The nanobody covered a largely hydrophobic surface of NGG1p interacting factor NIF3, where a helical stretch lay beside strands. All structures and outcomes here were computational predictions, and none was tested experimentally.

Target sequence: MEQIVKLIVAVPEAHEEKVRLALGKAGAGRIGNYDYCSFVYKGVGHYRPLEGTKPFIGEHGAIADVAEVHIATVCFVSDLPRVLAAMREAHPYEEIAYDIIPLRNHEFAHLVPRKNNNGKKHNGKKP

Starting nanobody: QVQLQESGGGLVQPGGSLRLSCAASGTSIINAPLGWYRQAPGKERELVASIVSEEIIYYAESVEGRFTISRDNVKNTLYLQMNSLKPEDTAMYYCRDLLKQSWGQGTQVTVSS

Residues were numbered sequentially along each chain, not by an antibody scheme. At the start, the binder's CDR2 residues Val52, Ile56 and Tyr58 covered the region around target Val77 and Ile100. Binder Leu47 (framework) and Leu98 (CDR3) met target Pro81, while binder Pro33 (CDR1) and Leu99 (CDR3) met target Leu84.

## Candidate 1: I57D

The CDR2 mutation I57D was predicted to be harmful. Ile57 had only grazed target Val77, yet the aspartate variant could not be placed reliably. So marginal a contact did not explain the loss.

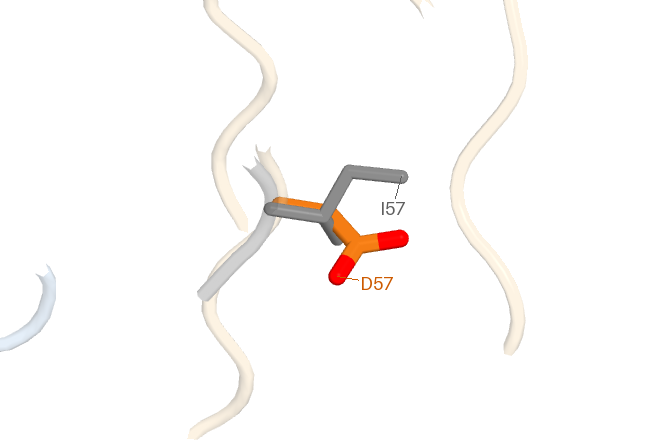
I57D overlaid on the parent's pose, with the old side chain gray and the new one orange; target residues, blue in other close-ups, were too distant to draw. Dashes in these pictures mark polar contacts in a single prediction; some don't hold up in repeat predictions, and the text doesn't count them.

## Candidate 2: V52M

Predicted affinity decreased with V52M in CDR2. Valine had rested against target Leu80 and Ile100, whereas methionine left the binding mode uncertain, perhaps because the longer chain fitted poorly.

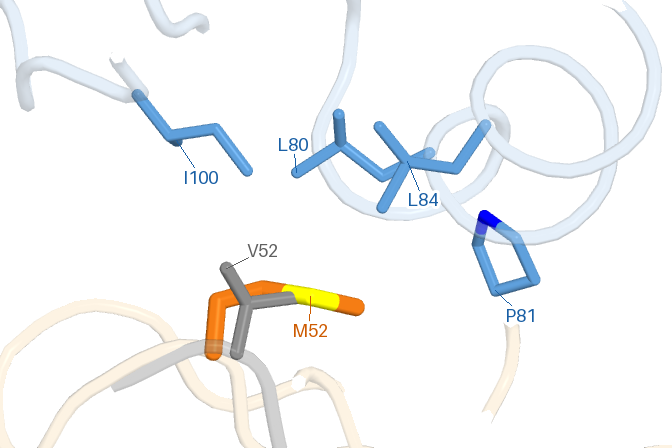
V52M with target Leu80, Pro81, Leu84 and Ile100.

## Candidate 3: L98F

L98F in CDR3 was predicted to stabilize the complex and entered the parent sequence. Both side chains contacted target Pro81, but a flat aromatic face may have matched the proline ring better.

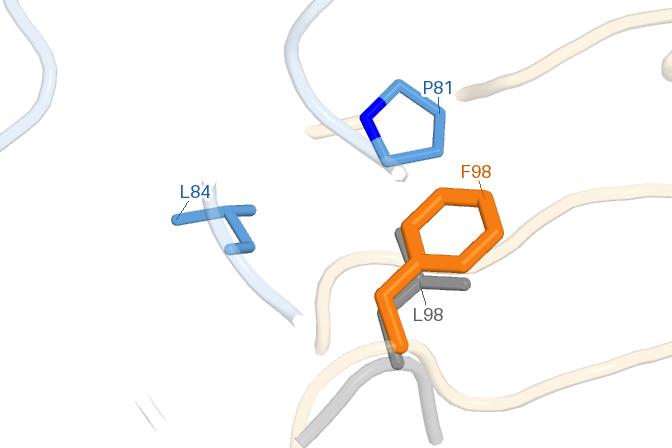
L98F with target Pro81 and Leu84.

## Candidate 4: I56L and F98R

Together, I56L and F98R were expected to reduce affinity sharply. Ile56 had nestled among target Val5, Val77, Ile100 and Pro102, and Phe98 had covered target Pro81. No dependable arrangement emerged, and the effects of altered branching and added charge could not be separated.

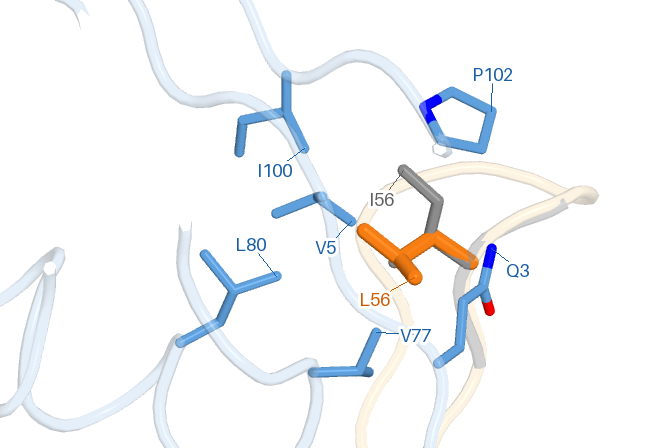
I56L overlaid on the parent's pose, near target Val5, Val77, Ile100 and Pro102.

## Candidate 5: F98Y

With F98Y, predicted affinity was far lower. Phenylalanine had lain against target Pro81, but tyrosine gave no trustworthy placement. Its extra hydroxyl may have lacked room or a hydrogen-bonding partner on this nonpolar surface.

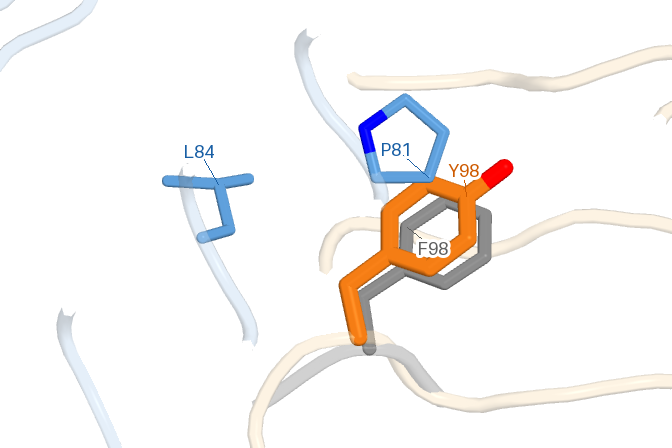
F98Y with target Pro81 and Leu84.

## Candidate 6: Y58W and L99I

Predicted affinity increased with Y58W and L99I, and both joined the parent sequence. In CDR2, Trp58 kept tyrosine's contact with target Ser78 and also reached Val77. In CDR3, Ile99 met target Leu84 and Tyr98, as leucine had. The broader ring offered a plausible explanation, although neither mutation was tried alone.

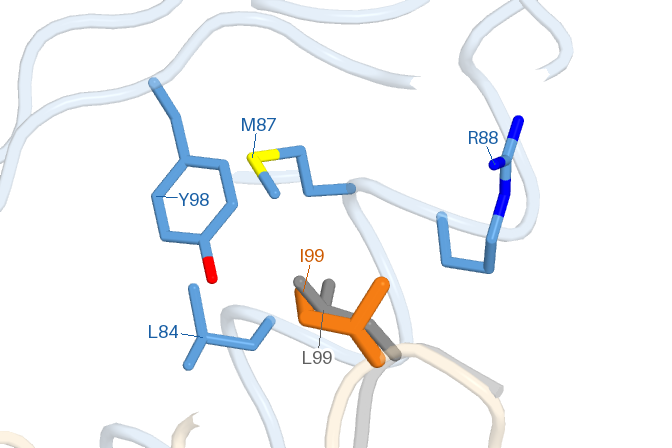
L99I with target Leu84, Met87, Arg88 and Tyr98.

## Candidate 7: S50K

S50K in CDR2 was predicted to destabilize the complex severely. Ser50 had made no consistent target contact, and lysine left the nanobody's position unresolved. A long, charged side chain was probably hard to accommodate there.

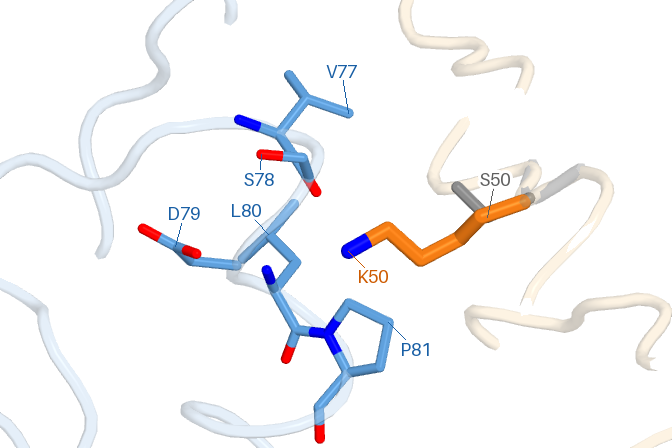
S50K overlaid on the parent's pose, near target Val77, Ser78, Asp79, Leu80 and Pro81.

## Candidate 8: E55V and W58S

The CDR2 pair E55V and W58S was predicted to be very harmful. Glu55 had formed a backbone hydrogen bond with target Gln3, whereas Val55 only brushed target Gln3 and Pro102. Ser58 lost the contact with target Ser78 and scarcely reached Val77. Either loss could have contributed.

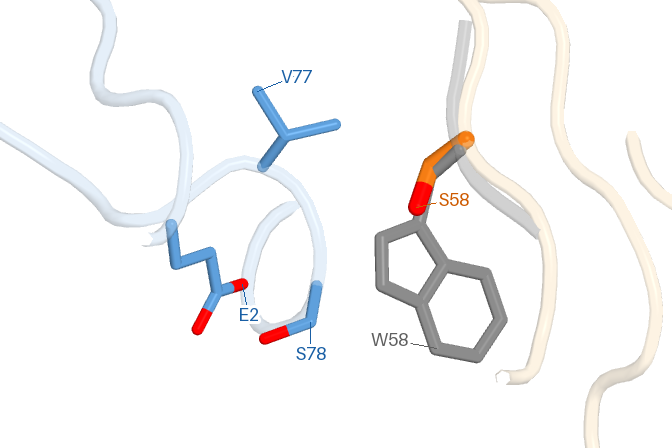
W58S with target Glu2, Val77 and Ser78.

## Candidate 9: I56F

Predicted affinity decreased steeply with I56F. Isoleucine's fit among target Val5, Val77, Ile100 and Pro102 gave way to an uncertain interface. Since phenylalanine is also hydrophobic, size and shape appeared to matter here.

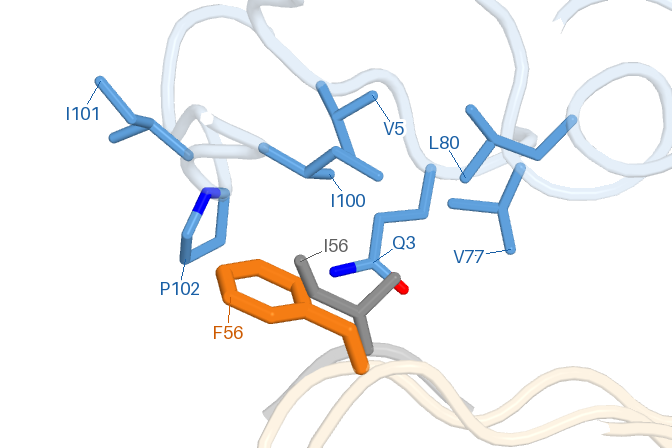
I56F overlaid on the parent's pose, near target Val5, Val77, Ile100 and Pro102.

## Candidate 10: I99V

I99V was predicted to be harmless but offered no clear gain, so the parent sequence kept isoleucine. Valine preserved the contacts with target Leu84 and Tyr98 and added Met87, suggesting that either branched side chain suited this patch.

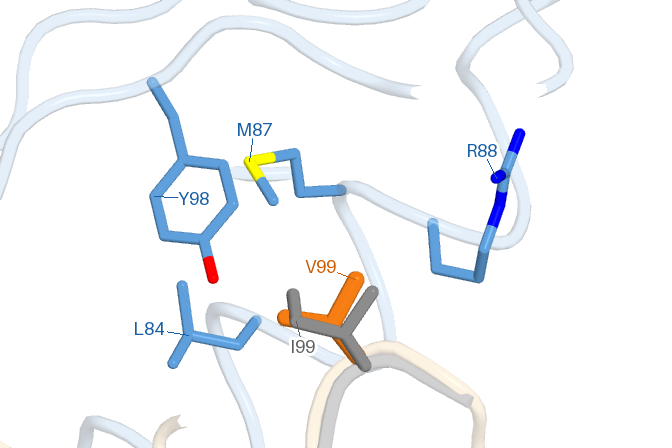
I99V with target Leu84, Met87, Arg88 and Tyr98.

## Candidate 11: E55I and I56N

Combining E55I with I56N gave much lower predicted affinity. The parent's backbone hydrogen bond to target Gln3 and its hydrophobic contacts around binder Ile56 were replaced by an ill-defined complex. Burying a polar amide may have been costly, though E55I could also have been responsible.

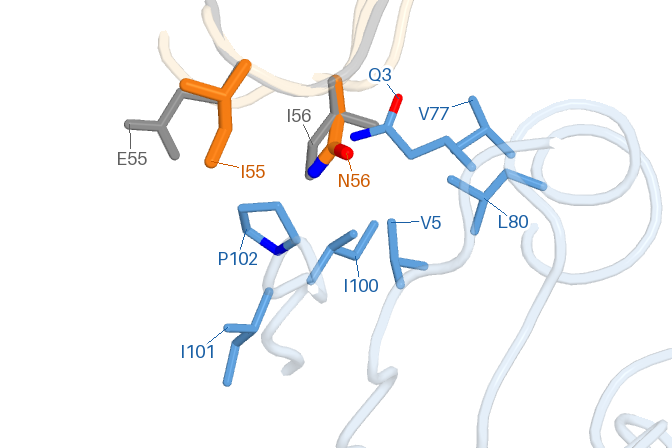
I56N and E55I overlaid on the parent's pose, near target Gln3, Val5, Val77, Ile100 and Pro102.

## Candidate 12: F98W

F98W was expected to reduce affinity greatly. In this parent sequence, Phe98 touched both target Pro81 and Leu84, while tryptophan yielded no reliable geometry. The double ring may have been too bulky.

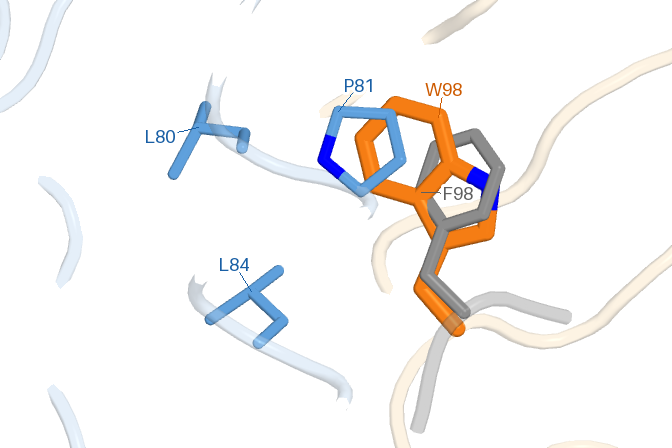
F98W with target Leu80, Pro81 and Leu84.

## Candidate 13: S50G and V52P

Predicted affinity was far lower with S50G and V52P. Gly50, like serine, made no lasting contact. Pro52 held target Leu80 but lost Ile100, while binder Ile99 gained a contact with target Arg88. Glycine loosens a backbone and proline restricts it, so either could have distorted CDR2.

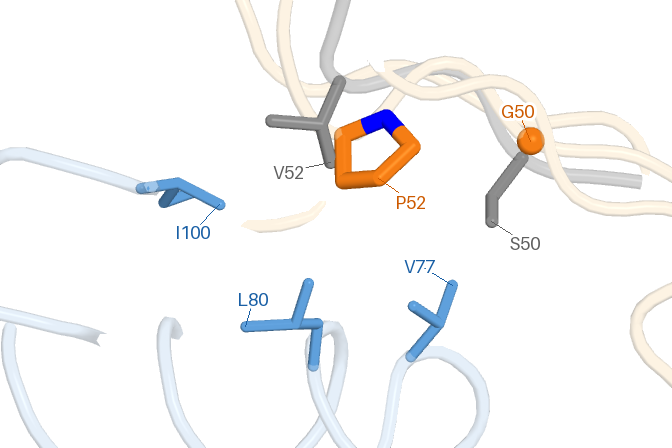
V52P and S50G with target Val77, Leu80 and Ile100.

## Candidate 14: S50D

S50D was predicted to be strongly harmful. Serine had no persistent contact to lose, yet aspartate left the binding mode in doubt. Alongside S50K, this suggested that charge of either sign was poorly tolerated here.

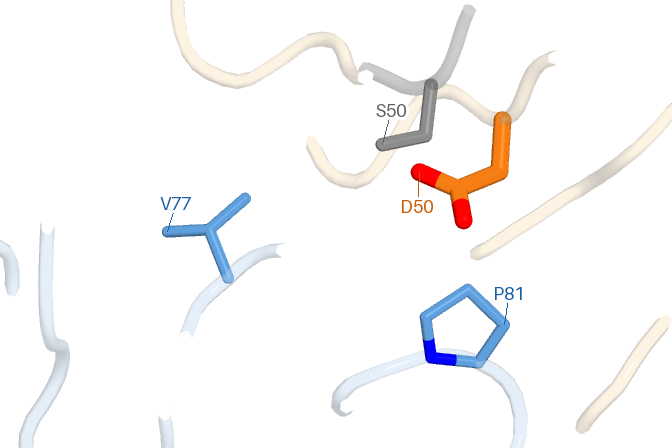
S50D with target Val77 and Pro81.

## Candidate 15: F98L and K100N

F98L and K100N in CDR3 left predicted affinity essentially unchanged and were not carried forward. Leu98 retained target Pro81 but lost Leu84, and Asn100 gave up lysine's salt bridge to target Glu95. The contacts did not explain why these losses cost so little.

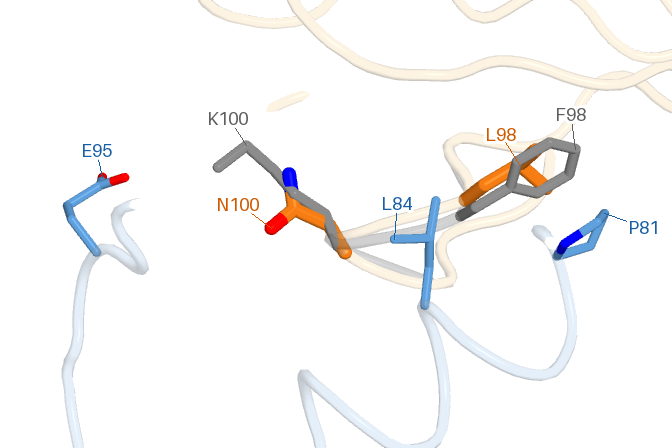
F98L and K100N with target Pro81, Leu84 and Glu95.

## Candidate 16: F98E

F98E was predicted to destabilize the complex greatly. The ring had covered target Pro81 and Leu84, and the glutamate variant found no convincing position. Those nonpolar side chains probably could not compensate a carboxylate for losing its surrounding water.

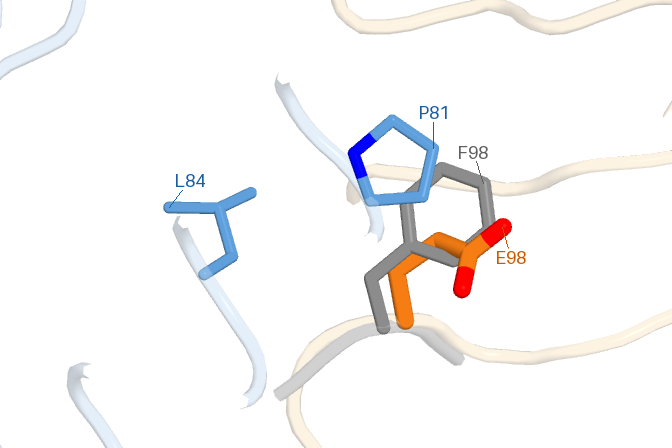
F98E with target Pro81 and Leu84.

## Candidate 17: S50I

S50I was expected to enhance affinity greatly and entered the parent sequence. Where serine had no regular partner, isoleucine engaged target Val77, Ser78 and Pro81, and binder Trp58 additionally reached target Glu2. The branched hydrocarbon apparently filled unused space that had suited neither charged replacement.

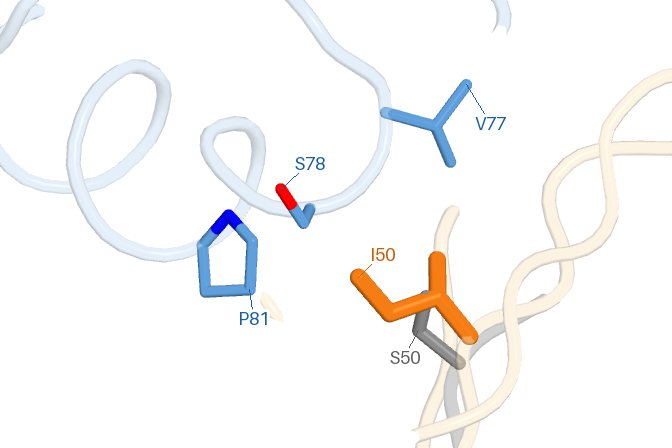
S50I with target Val77, Ser78 and Pro81.

## Candidate 18: V52M

When V52M was made alongside Ile50, predicted affinity decreased sharply. Both valine and methionine contacted target Ile100, so the contacts alone gave no explanation. The loss in two backgrounds suggested a preference for the compact valine.

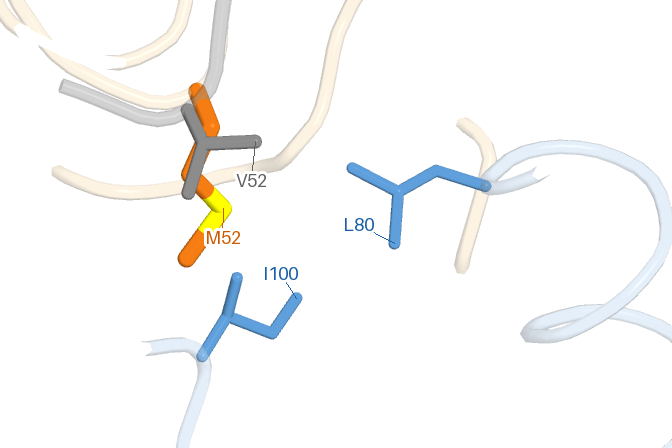
V52M with target Leu80 and Ile100.

## The resulting design

Candidate 17 was the best overall, carrying S50I, Y58W, L98F and L99I, with far higher predicted affinity than the starting nanobody and a confidently modelled interface.

Final sequence: QVQLQESGGGLVQPGGSLRLSCAASGTSIINAPLGWYRQAPGKERELVAIIVSEEIIWYAESVEGRFTISRDNVKNTLYLQMNSLKPEDTAMYYCRDFIKQSWGQGTQVTVSS

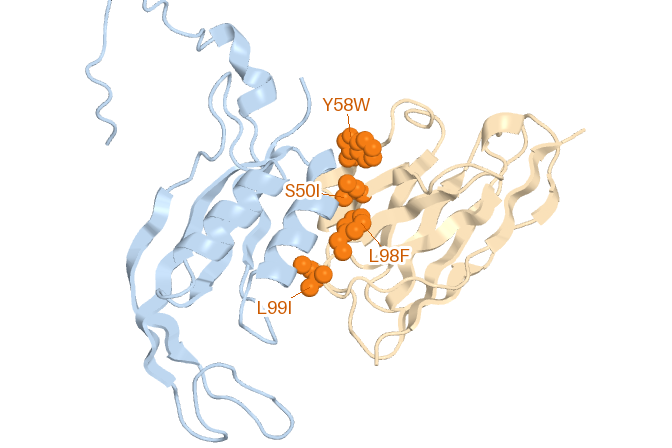
The final complex, with the target pale blue, the binder pale orange and the side chains differing from the start as orange spheres.

The predictions favored a closely fitted hydrophobic CDR2: isoleucine at binder position 50 against target Val77, Ser78 and Pro81, compact valine at 52 against target Ile100, and isoleucine at 56 among target Val5, Val77, Ile100 and Pro102. Tryptophan at 58 and the backbone hydrogen bond from Glu55 also appeared useful, although their evidence came only from paired mutations.

In CDR3, they favored phenylalanine at 98 over target Pro81, with leucine tolerated, and isoleucine or valine at 99 against target Leu84 and Tyr98. The salt bridge from binder Lys100 seemed dispensable in its one paired test. The predictions argued against charge at binder positions 50 and 98, aspartate at 57, methionine at 52, phenylalanine at 56, and tyrosine or tryptophan at 98. Added hydrophobic bulk seemed to help only where the target left room for it.